Q: The target is large ribosomal subunit protein uL18: MGTKESTQRRAQRVRRQIRKVAGERPRLSVHRTSKNIYVQVIDDAKGHTIAAASTLEKDLKGSLKTGADTAAAAAIGKLIAERATKAGVKEVVFDRGPYIYHGRVKALAEAAREGGLSF

The starting design is a 70-residue minibinder: QSLLEKLMRKIAEFGEKHGLEEEADKAMFKIVQKRVELAEKGLSPEISRKLELDFMRQQMQKLEELAENQ

A model of the two together, with the target as the first chain:
């Protein structure tokens, strides 16, 4: 049951802190691969995804040159903001994961704010 | 990180370890697509979570089978 001691205990403490801050707000979670970007707006209290977006979606593939640059990250940020807003979510906690806040992650976050998400 | 995020990382790591990065990327895409579809159906959270977990297990199982057949 996830028993790697110090790493898992640290991760649980961080998750408890995030839940405490986001008890009223969903979490905007970012996952990158070498070729693509995935984002989700997650309601941790209910344990489900409210909205999601990915650079692999057919509607986006036709308009993007690549899934791995800052333009793609901005497109995903705008799209997730649109979808979250339609689902009634405006305020989120931004969870950049293990990534440094620059480049693609920063472009995604800035586009999400421009699209109407508050964080 | 949620259970979903942990599983997404496991899928990515499995793909990298076994030279199946493209297949792992496709699996992660299918999982995200499935979560969007389930969110749109208006199912109870309990049912939606069960269907989601079942689908994720299926995706990981497919990757494991591909690695065994290399």

How does it sit?

A: Its three helices meet a surface of strands and loops. On helix 1, Glu5 forms a salt bridge with target Arg27. On helix 2, Asp25 and Arg35 make hydrogen bonds, while Met28, Phe29 and Val36 supply nonpolar contact. On helix 3, Arg49 reaches the target's backbone. All structures and outcomes here are computed predictions, with no binding measurements behind them.

Q: What do D25H and F29I do together?

A: They are predicted to be damaging, so the starting design remains the reference, the best so far. Asp25 hydrogen-bonds to target Thr33, Asn36 and Tyr38, and Phe29 rests against target Ser54, Leu56 and Glu57. The candidate cannot be placed reliably, so its contacts are unknown, and neither mutation can be blamed alone.

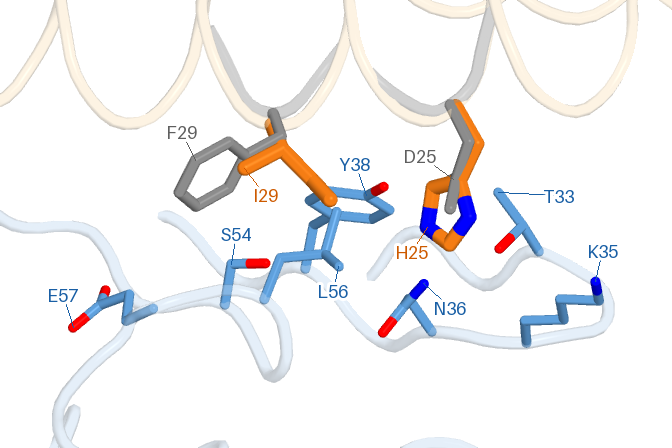
D25H and F29I are overlaid on the earlier pose near target Thr33, Tyr38 and Leu56, with old side chains gray, new ones orange and target residues blue. Dashes in these pictures mark polar contacts in a single prediction; only those that persist from model to model count as bonds in the text.

Q: What about R35Q, on helix 2?

A: The modelled interaction gets much stronger, and this becomes the reference. Glutamine keeps arginine's hydrogen bonds to target Gln40 and Thr49 and adds close contact with Gln40 and Ala52. The shorter, neutral side chain probably fits these strands more snugly. Binder Leu4 also settles against target Ile42 and His48.

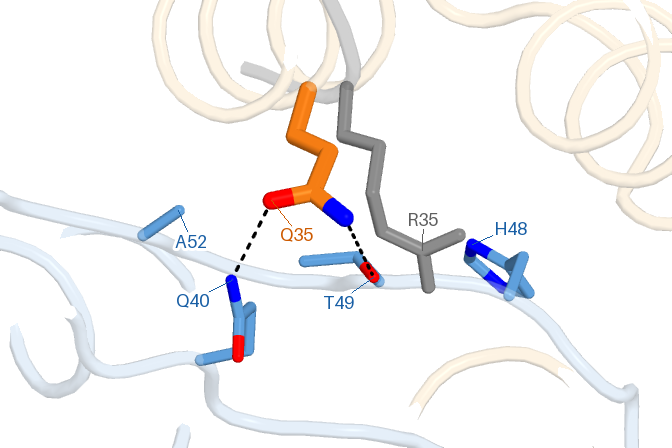
R35Q is shown with target Gln40, Thr49 and Ala52.

Q: And E5D with V36Q?

A: The pair is predicted to boost binding, and both are carried forward. Asp5 retains the salt bridge to target Arg27 and the hydrogen bond to Ser29, giving up contact with Ile42 but bonding to His31. Where Val36 only leans on target Ala52, Gln36 hydrogen-bonds to its backbone and touches Arg83. Either new polar contact could explain the gain.

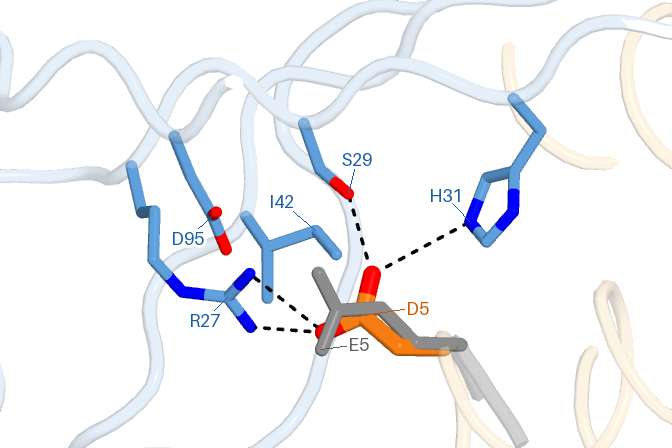
E5D appears among target Arg27, Ser29 and His31.

Q: How do L4I and F29L fare?

A: They are expected to help, and the candidate becomes the reference. Ile4 still meets target Ile42 and His48, and Leu29 still meets target Leu56 and Glu57, while binder Met8 gains contact with target Gln40. Subtler shape matching may be responsible, but the contacts offer no clear explanation.

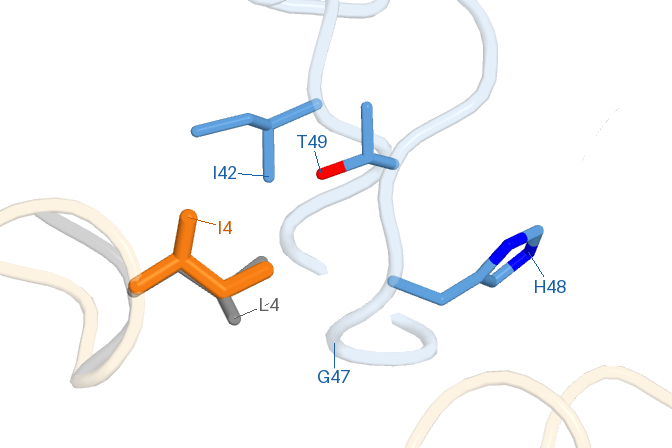
L4I is drawn beside target Ile42 and His48.

Q: What happens with M28R and R49H?

A: The modelled interaction gets weaker, so neither is kept. His49, like arginine, hydrogen-bonds to the backbone of target Gly47. Arg28 keeps methionine's contact with target Tyr38 but loses Thr33, as does binder Asp25. That suggests a disturbance at this target loop.

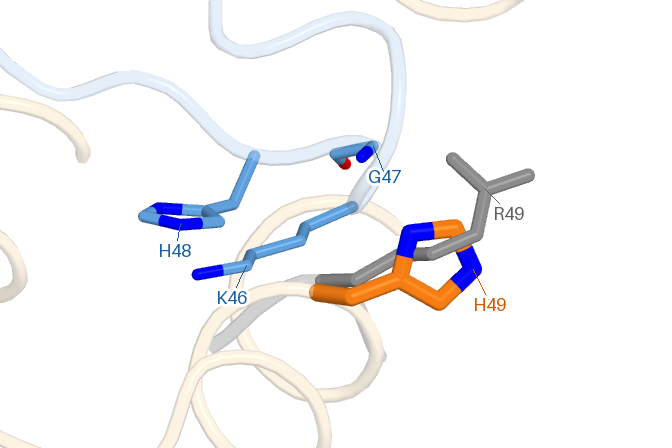
R49H is shown by target Lys46, Gly47 and His48.

Q: What does P45Y do on helix 3?

A: It is predicted to be tolerated, and the reference stands. Tyrosine lies against target Lys46 and His48 just as proline does, so the larger ring seems to find nothing more to grip.

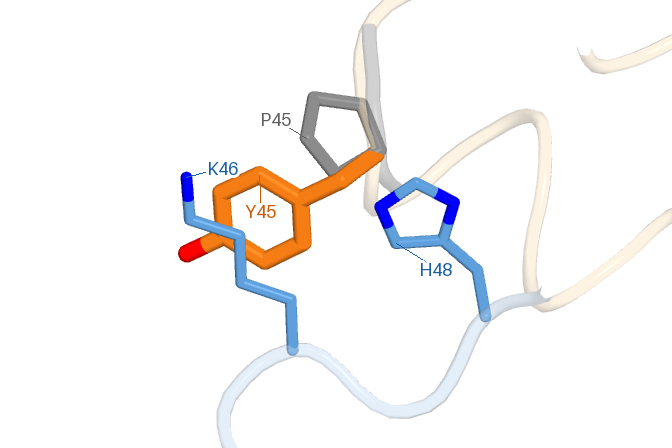
P45Y appears with target Lys46 and His48.

Q: And M8Y combined with V32I?

A: This candidate is far less likely to bind, by the model. Ile32 keeps valine's target partners, Tyr38, Ala52, Ala53 and Ser54. Tyr8 stays on target His31 and Tyr38 but loses Gln40, and binder Asp5 loses its hydrogen bond to target His31. Both mutations add bulk, so crowding at either site is plausible.

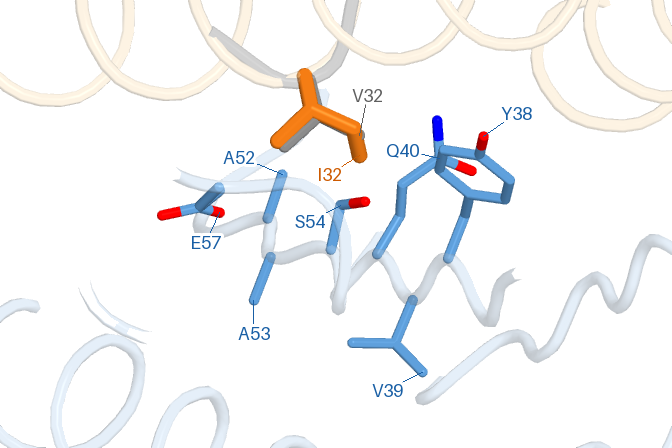
V32I is drawn among target Tyr38, Ala52, Ala53 and Ser54.

Q: What about M28Y with V32W?

A: They are predicted to be severely damaging, and no trustworthy arrangement of the complex emerges. In the reference, Met28 and Val32 both sit against target Tyr38. Large aromatic rings may not fit between helix 2 and the target's strands, though their separate effects are unknown.

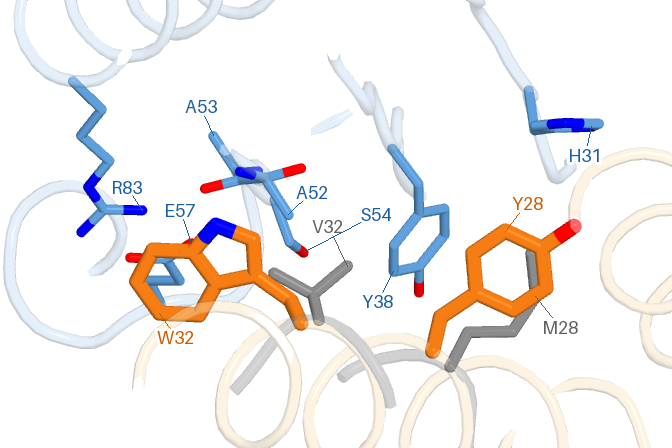
V32W and M28Y are superimposed on the earlier pose near target His31, Tyr38 and Ala53.

Q: How does I4V compare?

A: The modelled interaction is about the same, so Ile4 stays. Valine, one carbon smaller, holds on to target Ile42 but no longer reaches His48, a contact that appears dispensable here.

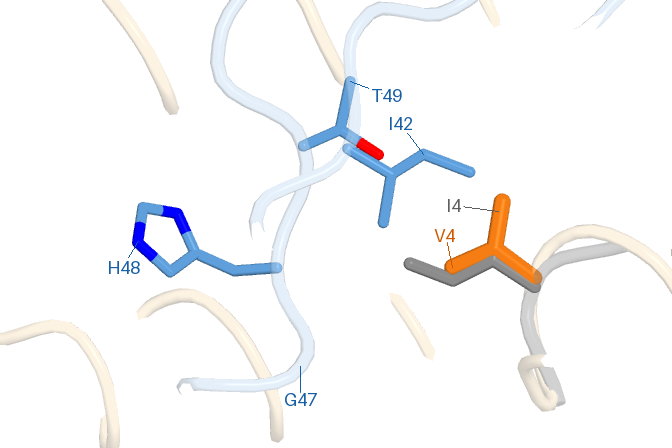
I4V is shown next to target Ile42 and His48.

Q: What does R49H do alone?

A: It is predicted to be tolerated, with no gain, and Arg49 remains. Either side chain touches target Gly47 and hydrogen-bonds to its backbone, which apparently does not require arginine's charge. This points to M28R as the likely source of harm in the earlier pair.

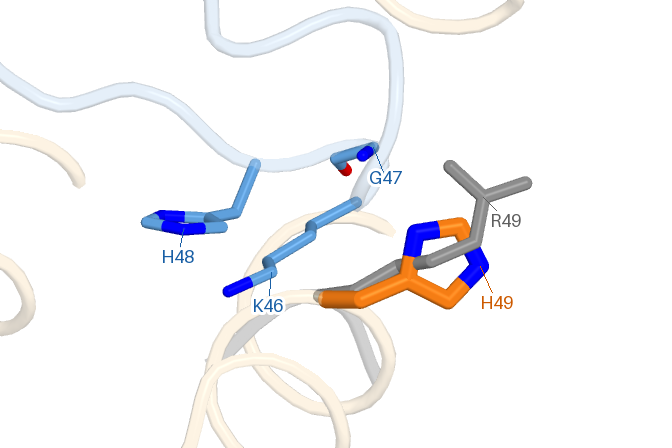
R49H is pictured with target Lys46, Gly47 and His48.

Q: And V32H with E52Q?

A: They are predicted to diminish binding sharply. Gln52 preserves glutamate's hydrogen bonding to target Thr49. His32 gains a bond to the backbone of target Ala53 and trades Ser54 for Gln40, but binder Ile4, Met8 and Gln35 each lose some packing. The larger, polar ring probably unsettles its neighbors, although the pair does not isolate it.

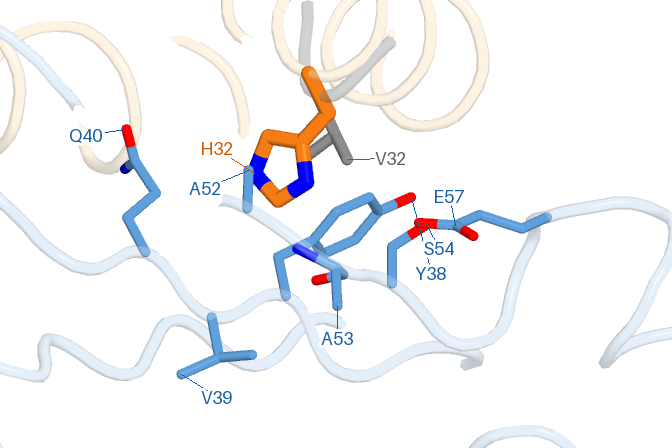
V32H appears among target Tyr38, Gln40, Ala53 and Ser54.

Q: What is the effect of E52D?

A: Predicted binding hardly changes, and the reference is retained. The shorter aspartate only grazes target Thr49, losing glutamate's hydrogen bonds. These may be worth little overall, since polar groups can bond to water instead.

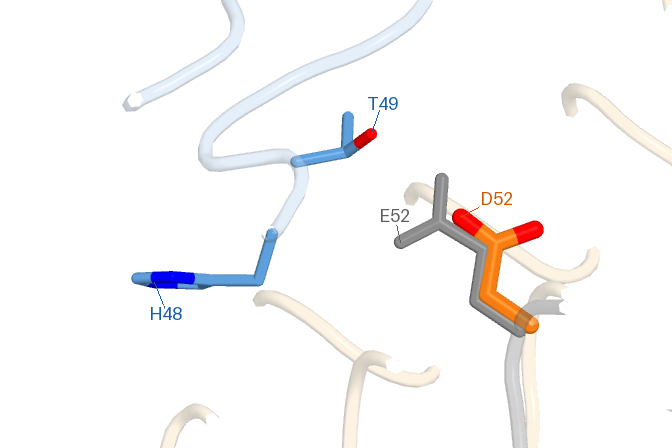
E52D is drawn with target His48 and Thr49.

Q: How about D25M?

A: It is expected to hurt greatly, and the binder's placement becomes uncertain. Methionine cannot reproduce aspartate's side-chain hydrogen bonds to target Thr33 and Tyr38. Together with the candidate containing D25H, this suggests that Asp25 anchors helix 2.

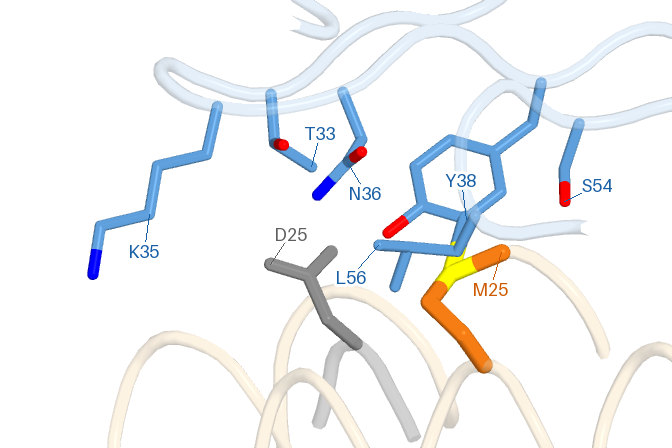
D25M is shown on the earlier pose near target Thr33, Asn36 and Tyr38.

Q: And P45D?

A: By the model, it is about as likely to bind as the reference, which keeps Pro45. Aspartate still contacts target Lys46 and His48 and adds a hydrogen bond to the latter. With proline, tyrosine and aspartate faring alike, the position looks permissive.

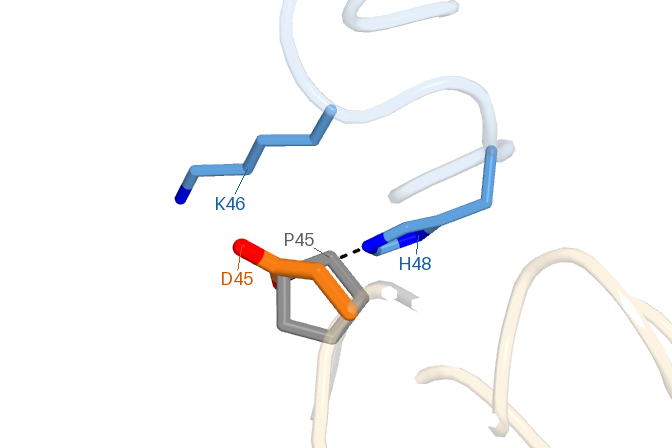
P45D appears beside target Lys46 and His48.

Q: What comes of Q36F with A39E?

A: The modelled interaction gets weaker. Phe36 loses glutamine's hold on target Ala52 and Arg83 and finds no lasting partner. Glu39 touches target Ile50 as alanine does, but puts a charge beside a nonpolar side chain. Either could account for the decline.

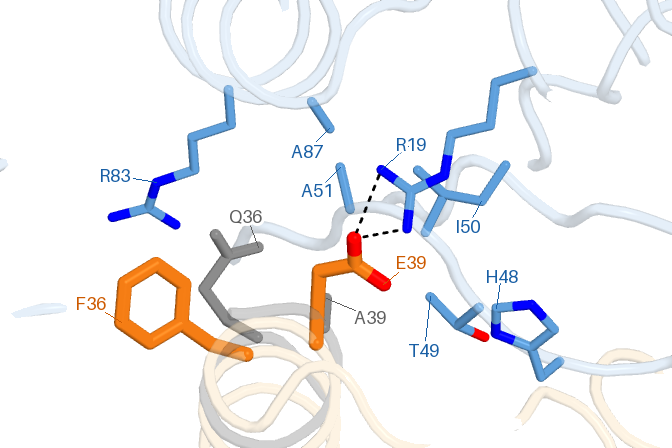
A39E and Q36F are drawn with target Ile50, Ala51 and Arg83.

Q: What about R9L with Q36M?

A: They are predicted to be tolerated, and the reference is unchanged. Leu9 removes a positive charge near target Arg15 and just brushes His31. Met36 gives up the backbone hydrogen bond but lies against target Ala52 and Arg83. Flexible packing may substitute for that bond, or the mutations may offset each other.

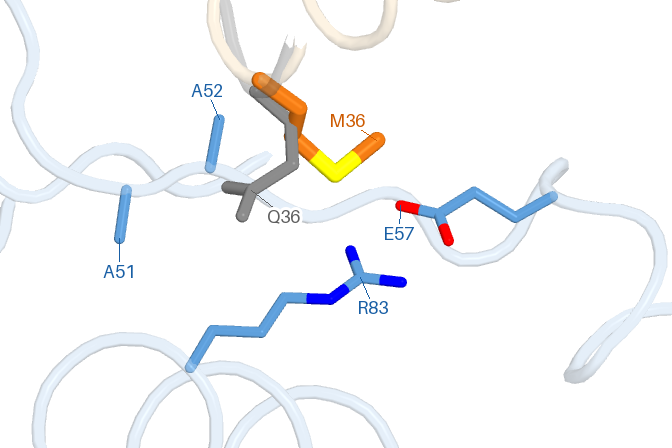
Q36M is shown near target Ala52 and Arg83.

Q: Which design is best overall?

A: The one carrying L4I, E5D, F29L, R35Q and V36Q. Its modelled interaction is much stronger than the starting design's, and its interface is confidently predicted.

Its sequence is: QSLIDKLMRKIAEFGEKHGLEEEADKAMLKIVQKQQELAEKGLSPEISRKLELDFMRQQMQKLEELAENQ

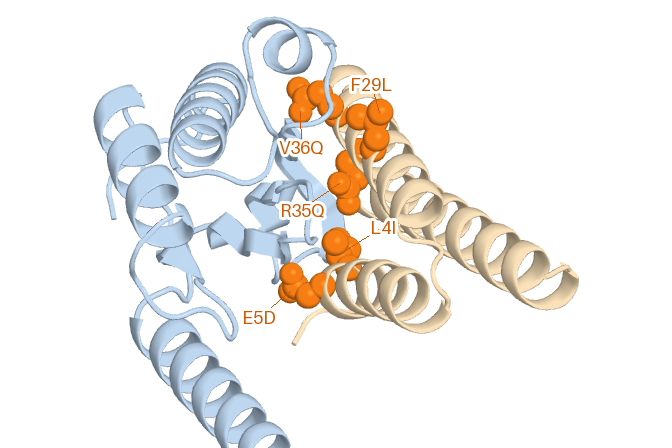
The whole final complex shows the target in pale blue, the binder in pale orange and the side chains that differ from the start as orange spheres.

Q: What does this target want from a binder?

A: The predictions favor a closely fitting helix 2, with aspartate at 25 to hydrogen-bond to target Thr33 and Tyr38, compact valine at 32 against the strands, and glutamine at 35 beside target Gln40. Positions 25 and 35 have support from single mutations, whereas 32 changes only in pairs.

Also on paired evidence, they favor Asp5 facing target Arg27, Ser29 and His31, aliphatic side chains at 4 and 29, methionines at 8 and 28, and flexible glutamine or methionine at 36. Binder positions 45, 49 and 52 appear more forgiving. The changes to avoid are replacing Asp25 and, probably, adding bulk at 8 or 32 or a positive charge at 28. An extra hydrogen bond does not by itself ensure stronger predicted binding.